# An antibody Fv against a Cro/CI family regulator

The target is a Cro/CI family transcriptional regulator from Bacilli, or possibly one domain of it: MEEKINHGDLFTERMYYYMRQKNLTLHRVSVLAGVTNSTLSNIVYRKSAPKLDTIYKVCNGLNVSVKDFFDFPPYNK

The starting Fv is: VH: EVTLKESGPALVKPTQTLTLTCTFSGFSKYSPYKLFGWIRQPPGKALEWLANIDDGGNADYNPSLKNRLTISKDTSKNQVVLTMTNMDPVDTATYYCARIYPGALQVWGQGTMVTVSS VL: DIQMTQSPSSLSASVGDRVTITCLASEDIEDELAWYQQKPGKAPKLLIYAASYLKSGVPSRFSGSGSGTDYTLTISSLQPEDFATYYCQQSFTTSYTFGGGTKVEIK

Computed backbone of the complex, before any changes:
Amino acid sequence: MEEKINHGDLFTERMYYYMRQKNLTLHRVSVLAGVTNSTLSNIVYRKSAPKLDTIYKVCNGLNVSVKDFFDFPPYNK
Amino acid sequence: EVTLKESGPALVKPTQTLTLTCTFSGFSKYSPYKLFGWIRQPPGKALEWLANIDDGGNADYNPSLKNRLTISKDTSKNQVVLTMTNMDPVDTATYYCARIYPGALQVWGQGTMVTVSS
Amino acid sequence: DIQMTQSPSSLSASVGDRVTITCLASEDIEDELAWYQQKPGKAPKLLIYAASYLKSGVPSRFSGSGSGTDYTLTISSLQPEDFATYYCQQSFTTSYTFGGGTKVEIK
């Protein structure tokens, strides 16, 4: 049975992986990425889909390449 | 969708080691990160956090219980395991596992009552 | 550890009443606060995360507010199914802590 992919949830889960690794709060990620708190909060809590620009900024704020950030299935095939 | 169910002994004697297992299901096969916690609640008392563990095996423990707790994960069995040594009657409580996301105990198991009695 | 002081410890209210429960953190927790509802014999259920974000499926009569150290859960018009114990919990540190709980009882 084929599972629908919620790409926003996968982004959020991967972001939290790096947040835990680096001991960061969501607020601190927003500061490092140069985005508003509400931008990230809407992605996380209201399930707003992240724009490519936001994805890039979050990766820069986490000091992780976009390639490494998405180095998991289905994105790394 | 995500569900969790606790299992383990319902009755433990003082000084024995408690082992509890949380079986989880309903995660996307693409999920890149999972975080779980254990919480307990003595009868009629407040909730107390015990430990967390993520997919990488990184754990955090309640500092007051750190020397007695071990949390581990068996990804092949979809299980999180809590071990608590040197049980005492004051440890009698309902024990819950939970999925943590994002930053909250989003999904809870039904809980399992553990009684510590001679 | 961050201490969470929840008040009142219990209250009596009637259906239709507005109920307010407060949670005071010993230091600024940057809105990293959740509220849970627990009915007797049941697991807690998440109502609100990040101080003010209502979990999907939770009735709109529940709301959360506050910032810094002072946080509030409000039930705008109490319903029969809302008689329960409520807990706050901080996730700002890796050592999570809960408030002592507030039992909401029928008057």
């Amino acid at each position: 049975m084929e599972e629908k992919i919620n790409h926003g949830d996968l982004f959020t889960e991967r972001m939290y992986y790096y947040m835990r690794q680096k001991n960061l709060t969501l607020h601190r990620v927003s500061v490092l990425a140069g985005v508003t708190n509400s931008t990230l909060s809407n992605i996380v809590y209201r399930k707003s889909a992240p724009k490519l620009d936001t994805i890039y900024k979050v990766c820069n704020g986490l000091n992780v390449s976009v390639k490494d950030f998405f180095d998991f299935p289905p994105y790394n095939k | 969708e995500v569900t969790l169910k606790e299992s383990g002994p319902a009755l433990v004697k003082p000084t024995q080691t408690l082992t509890l297992t949380c079986t989880f299901s309903g995660f996307s096969k693409y999920s890149p990160y999972k975080l779980f916690g254990w919480i307990r609640q003595p009868p009629g008392k407040a909730l107390e956090w015990l430990a967390n563990i993520d997919d990488g095996g990184n754990a955090d423990y309640n500092p007051s219980l750190k020397n007695r707790l071990t949390i581990s994960k068996d990804t092949s069995k979809n299980q999180v395991v809590l071990t608590m040594t040197n049980m005492d009657p004051v440890d009698t409580a309902t024990y819950y596992c939970a999925r943590i996301y994002p930053g909250a105990l989003q999904v809870w198991g039904q809980g399992t009552m553990v009684t510590v009695s001679s | 550890d961050i201490q969470m002081t929840q008040s009142p410890s219990s209250l009596s209210a009637s259906v239709g009443d507005r109920v307010t429960i407060t949670c005071l953190a010993s230091e600024d927790i940057e809105d990293e606060l959740a509220w849970y509802q627990q009915k007797p014999g049941k697991a807690p259920k998440l109502l609100i995360y990040a101080a003010s974000y209502l979990k999907s499926g939770v009735p709109s009569r529940f709301s959360g507010s506050g910032s810094g150290t002072d946080y509030t859960l409000t039930i705008s018009s109490l319903q029969p199914e809302d008689f329960a114990t409520y807990y706050c919990q901080q996730s700002f540190t890796t050592s999570y802590t809960f408030g002592g709980g507030t039992k909401v009882e029928i008057k």

Numbering runs sequentially along each chain, and antibody residues are marked heavy or light. The structures are predicted, and every effect on binding is a computed judgment of the modelled interface, with nothing measured.

The site is mostly helical. Heavy CDR-H1 lies along target Leu10 to Arg20 and reaches the loops bearing Glu3, Ile5 and Phe72 to Pro74, while CDR-H2 meets Arg20. CDR-H3 bridges to target Val44 and Tyr45, and the light chain gathers around Tyr45. The starting Fv is the current lead until a candidate outranks it.

## The heavy loops along the helical face

The first candidate is heavy P102N, replacing a proline that rests against target Tyr16, Val44 and Tyr45. It ranks lower. The asparagine keeps Tyr45 and hydrogen-bonds to the Val44 backbone but leaves Tyr16, probably a poor trade on this largely nonpolar patch.

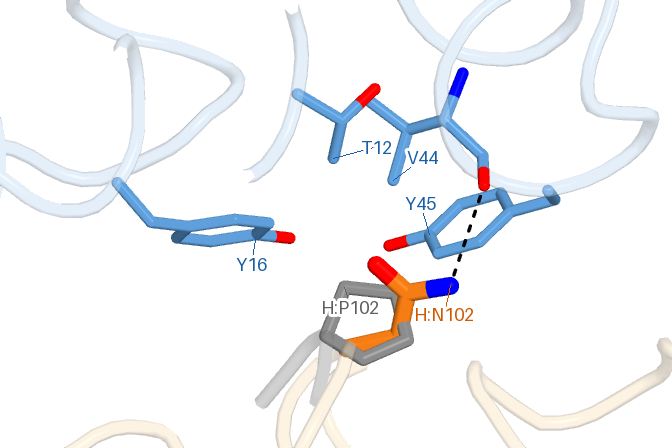
Heavy P102N, with the old side chain gray, the new one orange, and target Thr12, Tyr16, Val44 and Tyr45 blue. Throughout, dashed lines are the polar contacts of just the one model drawn; some don't hold up in repeat predictions, and the text doesn't count them.

Heavy Y30I/P102L with light E30N changes the same proline, a tyrosine lying against target Ile5, Leu10, Pro73 and Pro74, and a glutamate grazing Thr25 and His27. The combination is expected to reduce affinity sharply. No reliable pose emerges, so the blame cannot be divided.

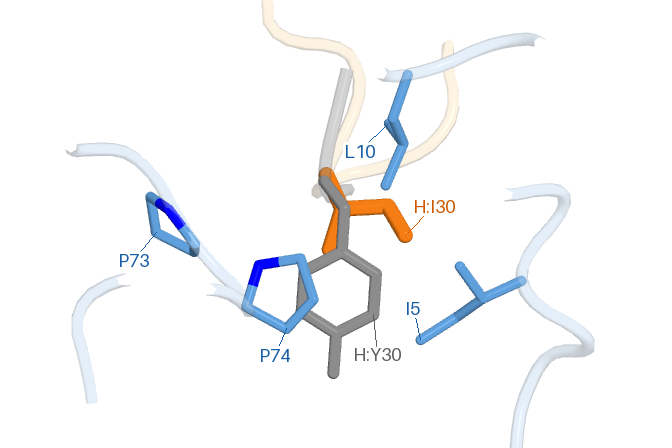
Heavy Y30I beside target Ile5, Leu10, Pro73 and Pro74.

Heavy S31A removes only a hydroxyl, from a serine hydrogen-bonded to target Glu13. It ranks far lower, and the complex can no longer be placed with confidence. That bond plausibly anchors CDR-H1 on the helix.

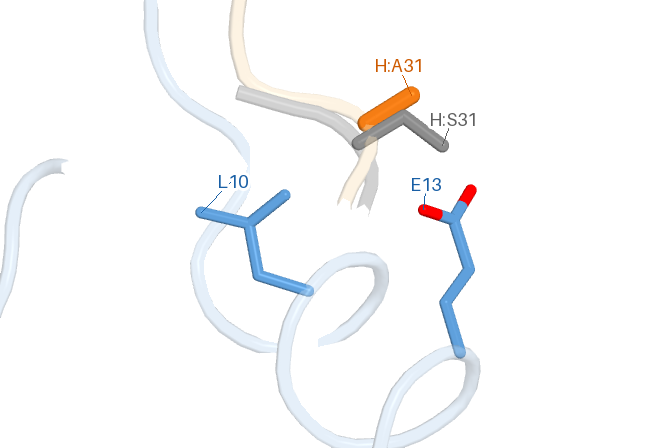
Heavy S31A with target Leu10 and Glu13.

Heavy L35V shortens a leucine that leans on target Arg20. This candidate outperforms the start in silico and becomes the current lead. The valine touches both Arg20 and Tyr16, heavy Ile100 also reaches Tyr16, and heavy Tyr101 trades Glu13 for Val44 and a hydrogen bond to Asp9. CDR-H2 loses some contact with Arg20, but the smaller residue may let CDR-H3 settle better.

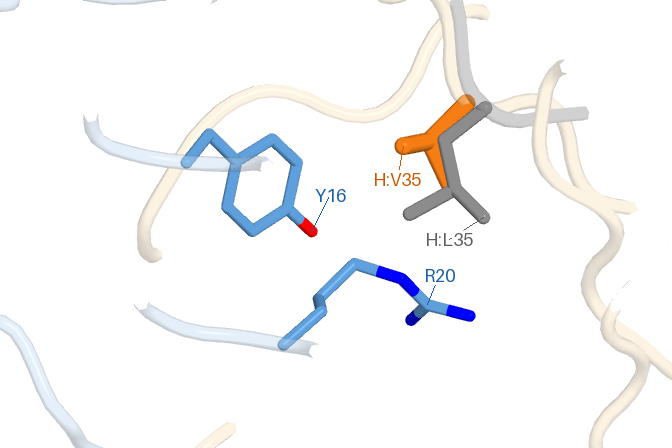
Heavy L35V with target Tyr16 and Arg20.

Next, heavy Y30W/Y33D comes with light A50I. Heavy Tyr30 covers the target's Ile5 and Leu10 patch, heavy Tyr33 lies along Glu13, Tyr16 and Tyr17 and hydrogen-bonds to Arg20, and light Ala50 skims Ser41. The candidate underperforms badly in silico. Its pose is uncertain, so repulsion between the new aspartate and target Glu13 is only one possibility.

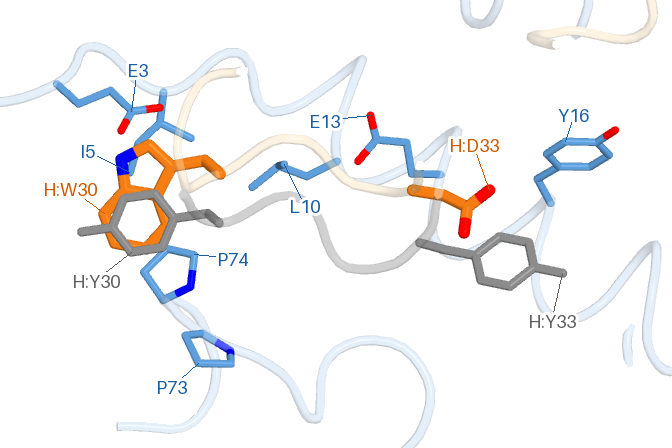
Heavy Y30W/Y33D, laid onto the earlier design's pose, near target Ile5, Leu10, Glu13, Tyr16, Pro73 and Pro74.

Heavy P102A trims the proline, which now contacts target Thr12, Tyr16 and Val44 and bonds to Tyr45 through its backbone. The substitution is expected to enhance affinity and joins L35V in the current lead. Alanine sits against Tyr16 and Tyr45, while heavy Tyr101 gains Lys47 and a hydrogen bond to the Val44 backbone, and light Tyr53 gains Arg46. A less constrained loop may explain these gains, which seem to outweigh heavy Tyr33 leaving Arg20 and heavy Val35 leaving Tyr16.

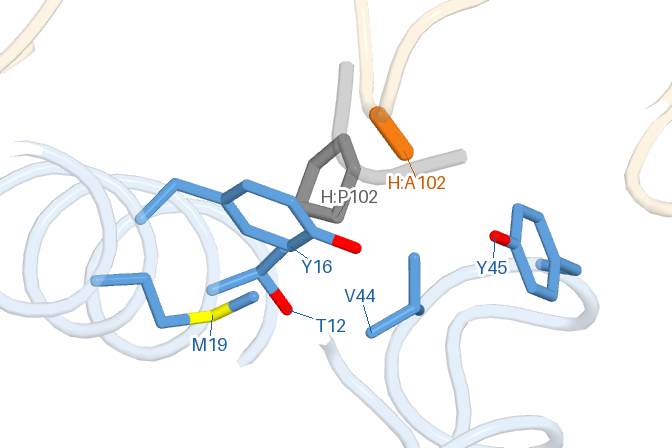
Heavy P102A among target Thr12, Tyr16, Met19, Val44 and Tyr45.

Heavy V35L/A102P with light E32Y reverses both substitutions and replaces a glutamate that brushes target Thr25, Leu26 and Tyr45. The valine by now has no stable partner, while the alanine holds Tyr16 and Tyr45. The result ranks far lower. Light Tyr32 meets Thr25 and bonds to the Leu26 backbone, and CDR-H2 recovers contacts with Arg20, but heavy Tyr101 loses Val44 and Lys47. The returning proline is a suspect, though it is not isolated here.

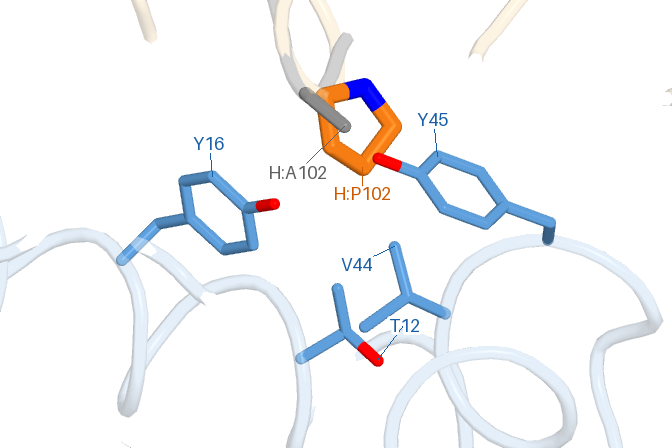
Heavy A102P with target Thr12, Tyr16, Val44 and Tyr45.

## The interface tyrosines and their neighbours

Heavy Y101S removes the ring that contacts target Thr12, Val44 and Lys47, at a residue also bonded to the Val44 backbone. Predicted affinity falls steeply. Serine finds no lasting contact, heavy Ala102 loses Tyr16 and heavy Pro32 loses Leu10, suggesting that the ring helps seat both loops.

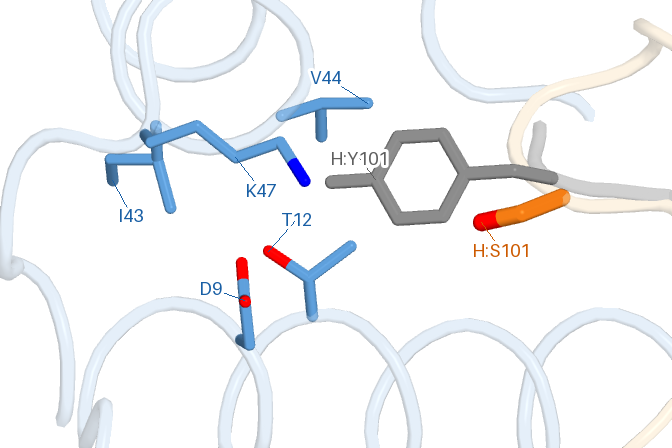
Heavy Y101S with target Asp9, Thr12, Ile43, Val44 and Lys47.

Light Y53V replaces a tyrosine spread across target Ser41, Tyr45 and Arg46. It ranks far below the current lead. Valine reaches only Tyr45, and heavy Tyr101 shifts from Val44 and Lys47 toward Asp9 and Glu13. A short branched side chain apparently cannot span this surface.

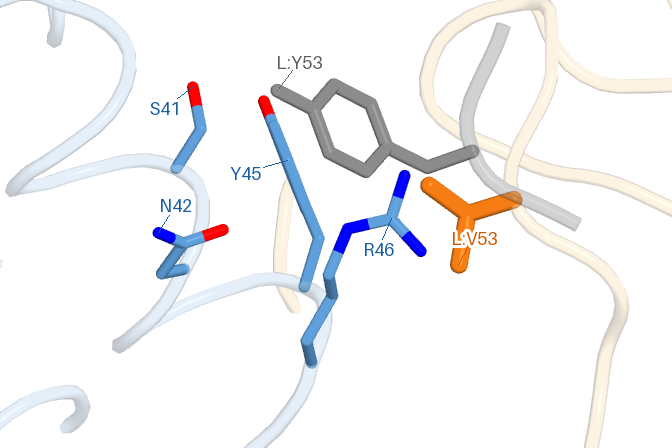
Light Y53V with target Ser41, Asn42, Tyr45 and Arg46.

In CDR-H1, heavy Y33N exchanges the ring lying along target Glu13, Tyr16 and Tyr17 for a small amide. The candidate underperforms in silico. Asparagine keeps Glu13 and Tyr17 but misses Tyr16, and heavy Tyr101 loses its bond to Val44. New Arg20 contacts from heavy Val35 and Asp54 seem insufficient to compensate.

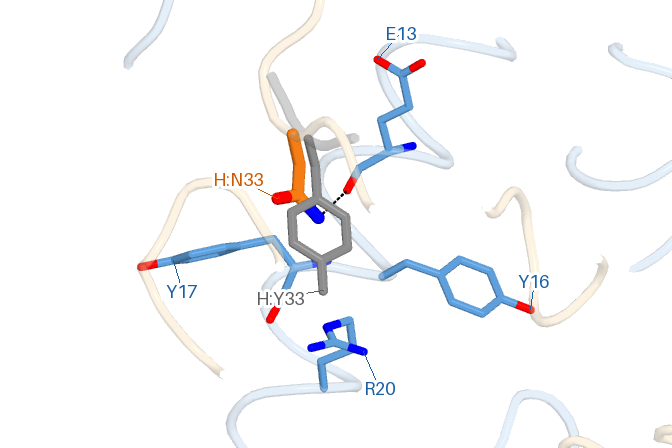
Heavy Y33N with target Glu13, Tyr16, Tyr17 and Arg20.

Heavy S31L/Y33F with light E32I alters that same tyrosine, the serine bonded to target Glu13, and the glutamate at the Thr25 edge. A large reduction in affinity is expected. There is no dependable pose to read, although the outcome agrees with heavy S31A, which also lacks the serine hydroxyl.

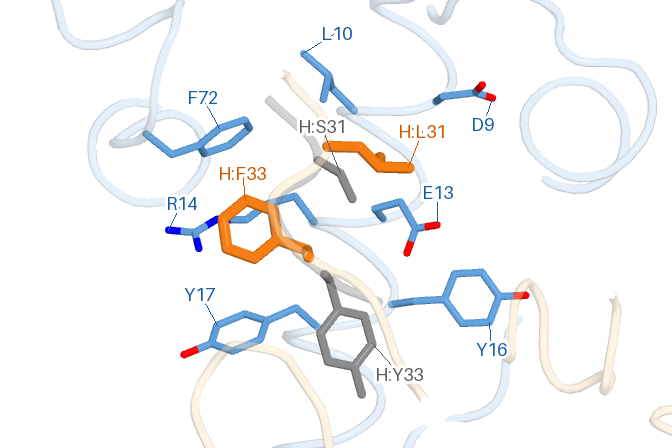
Heavy S31L/Y33F near target Leu10, Glu13, Arg14, Tyr16 and Tyr17.

Heavy S31I with light Y49K/Y53L changes the serine again, along with light Tyr49, which rests on target Tyr45, and light Tyr53, which covers Ser41, Tyr45 and Arg46. This candidate ranks far lower, with its placement unresolved. Both the serine and light Tyr53 are sensitive when changed alone, so several losses may combine.

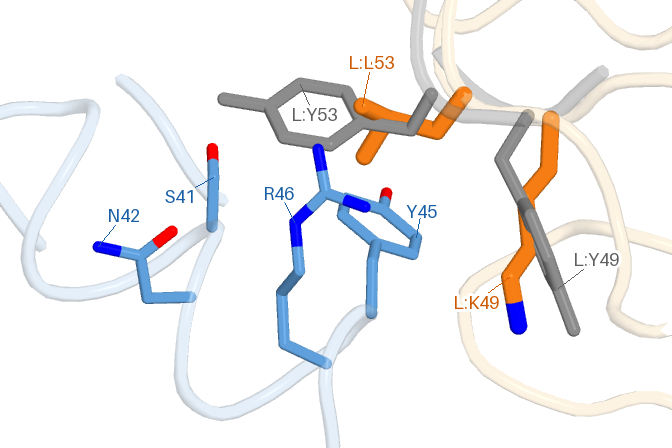
Light Y49K/Y53L with target Ser41, Asn42, Tyr45 and Arg46.

Light Y53Q puts a flexible polar side chain where the ring meets target Ser41, Tyr45 and Arg46. In silico it underperforms by a wide margin. The modelled contacts are too uncertain to interpret, but together with valine it suggests that a broad aromatic face matters here.

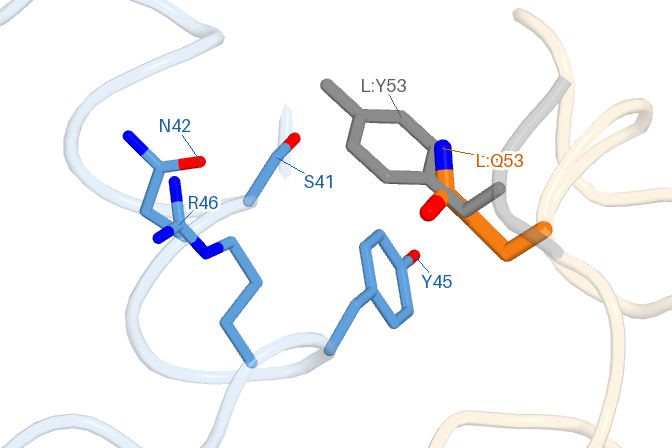
Light Y53Q with target Ser41, Asn42, Tyr45 and Arg46.

Heavy V35E/Y101W with light E32Y replaces the unengaged valine, the tyrosine on target Thr12, Val44 and Lys47, and the glutamate near Thr25. It ranks about level, and the current lead stays. Heavy Glu35 and Asp54 form salt bridges with Arg20, and light Tyr32 bonds to the Leu26 and His27 backbone. Tryptophan covers Asp9, Thr12, Glu13 and Lys47 and keeps the Val44 backbone bond. Another large aromatic therefore looks acceptable, though gains and losses could be cancelling.

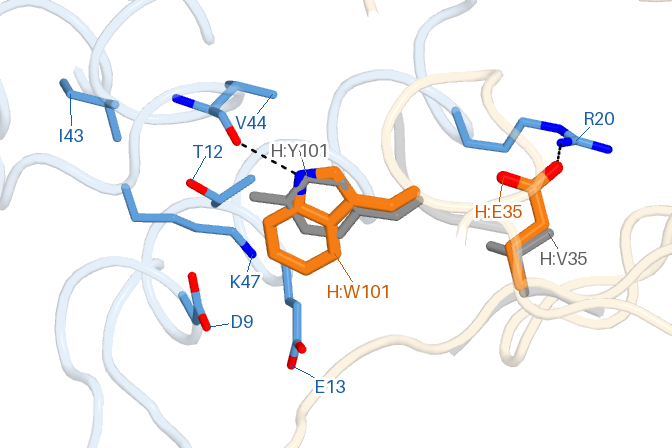
Heavy V35E/Y101W near target Asp9, Thr12, Glu13, Arg20, Val44 and Lys47.

Light Y49F takes the hydroxyl off the framework tyrosine against target Tyr45. Predicted affinity is essentially unchanged, and the substitution is not kept. Phenylalanine makes the same contact, so the hydroxyl appears dispensable.

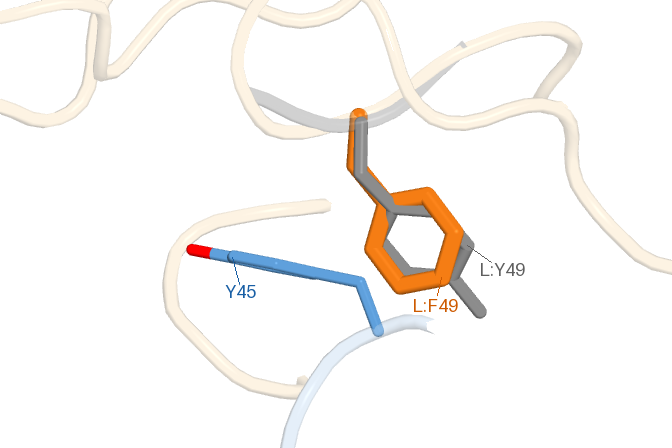
Light Y49F beside target Tyr45.

## The flanks around Arg20 and Glu3

Heavy N58K/A59K/Q106D changes peripheral residues: the asparagine and alanine graze target Arg20, and the glutamine just reaches Lys47. The candidate ranks higher and becomes the current lead. Heavy Lys58 lies against Arg20 and Gln21, while heavy Lys59 stays marginal, heavy Asp106 has no persistent partner, and heavy Arg99 loses its salt bridge to Glu13. Packing by the long Lys58 side chain may help, but the contacts do not clearly explain the gain, and no substitution can be credited alone.

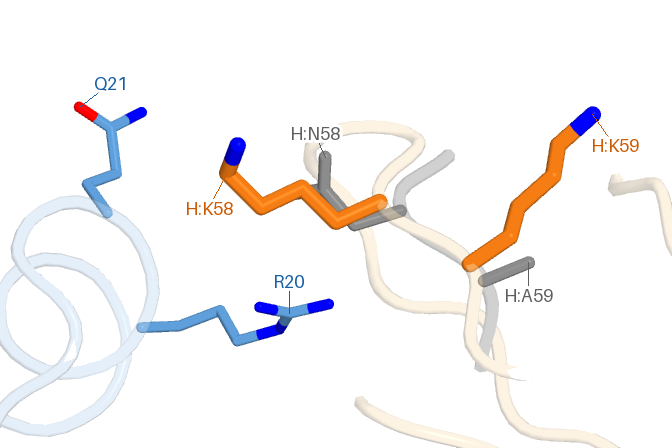
Heavy N58K/A59K with target Arg20 and Gln21.

Heavy S28R/P32A with light Y53L replaces a serine bonded to target Glu3, a proline nestled among Leu10, Glu13, Arg14 and Phe72, and the tyrosine over Ser41, Tyr45 and Arg46. It is expected to reduce affinity greatly. The arginine forms a salt bridge with Asp9, but the alanine loses Leu10 and the leucine loses Arg46. Heavy Tyr101 also leaves Val44 and Lys47, as it does with light Y53V, so the missing ring may contribute.

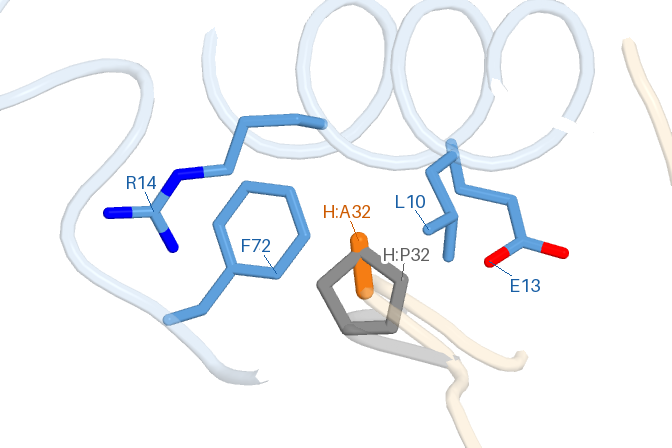
Heavy P32A with target Leu10, Glu13, Arg14 and Phe72.

## The whole interface

The best design of the series carries heavy L35V/N58K/A59K/P102A/Q106D and an unchanged light chain. It ranks far higher than the start, and its interface is predicted with confidence.

Its sequence is: VH: EVTLKESGPALVKPTQTLTLTCTFSGFSKYSPYKVFGWIRQPPGKALEWLANIDDGGKKDYNPSLKNRLTISKDTSKNQVVLTMTNMDPVDTATYYCARIYAGALDVWGQGTMVTVSS VL: DIQMTQSPSSLSASVGDRVTITCLASEDIEDELAWYQQKPGKAPKLLIYAASYLKSGVPSRFSGSGSGTDYTLTISSLQPEDFATYYCQQSFTTSYTFGGGTKVEIK

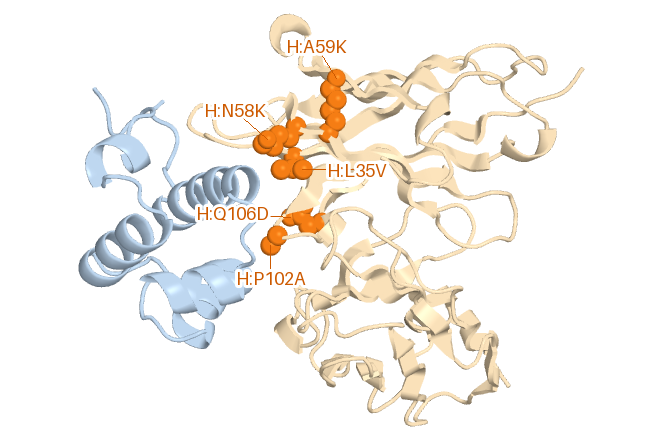
The final complex, with the target pale blue, the Fv pale orange, and side chains that differ from the start as orange spheres.

The predictions favor aromatic coverage of this target's helices, held in register by a small hydrogen-bonding residue. On the heavy chain, that means serine at 31 for target Glu13, tyrosine at 33 along Tyr16 and Tyr17, and tyrosine or perhaps tryptophan at 101, reaching Lys47 and the Val44 backbone. Heavy Tyr30 and Pro32 cover the nonpolar patch around target Leu10, although neither is tested alone. On the light chain, the preference is for tyrosine at 53 and either tyrosine or phenylalanine at 49, both against target Tyr45.

Between these anchors, compact nonpolar residues rank best, with valine at heavy 35 and alanine at heavy 102. Heavy Lys58, Lys59 and Asp106 are supported only as a set. The changes to avoid are nonpolar replacements for heavy Ser31, asparagine or proline at heavy 102, and loss of the ring at heavy 33, heavy 101 or light 53. In these models, extra salt bridges at the edge do not make up for a missing aromatic anchor.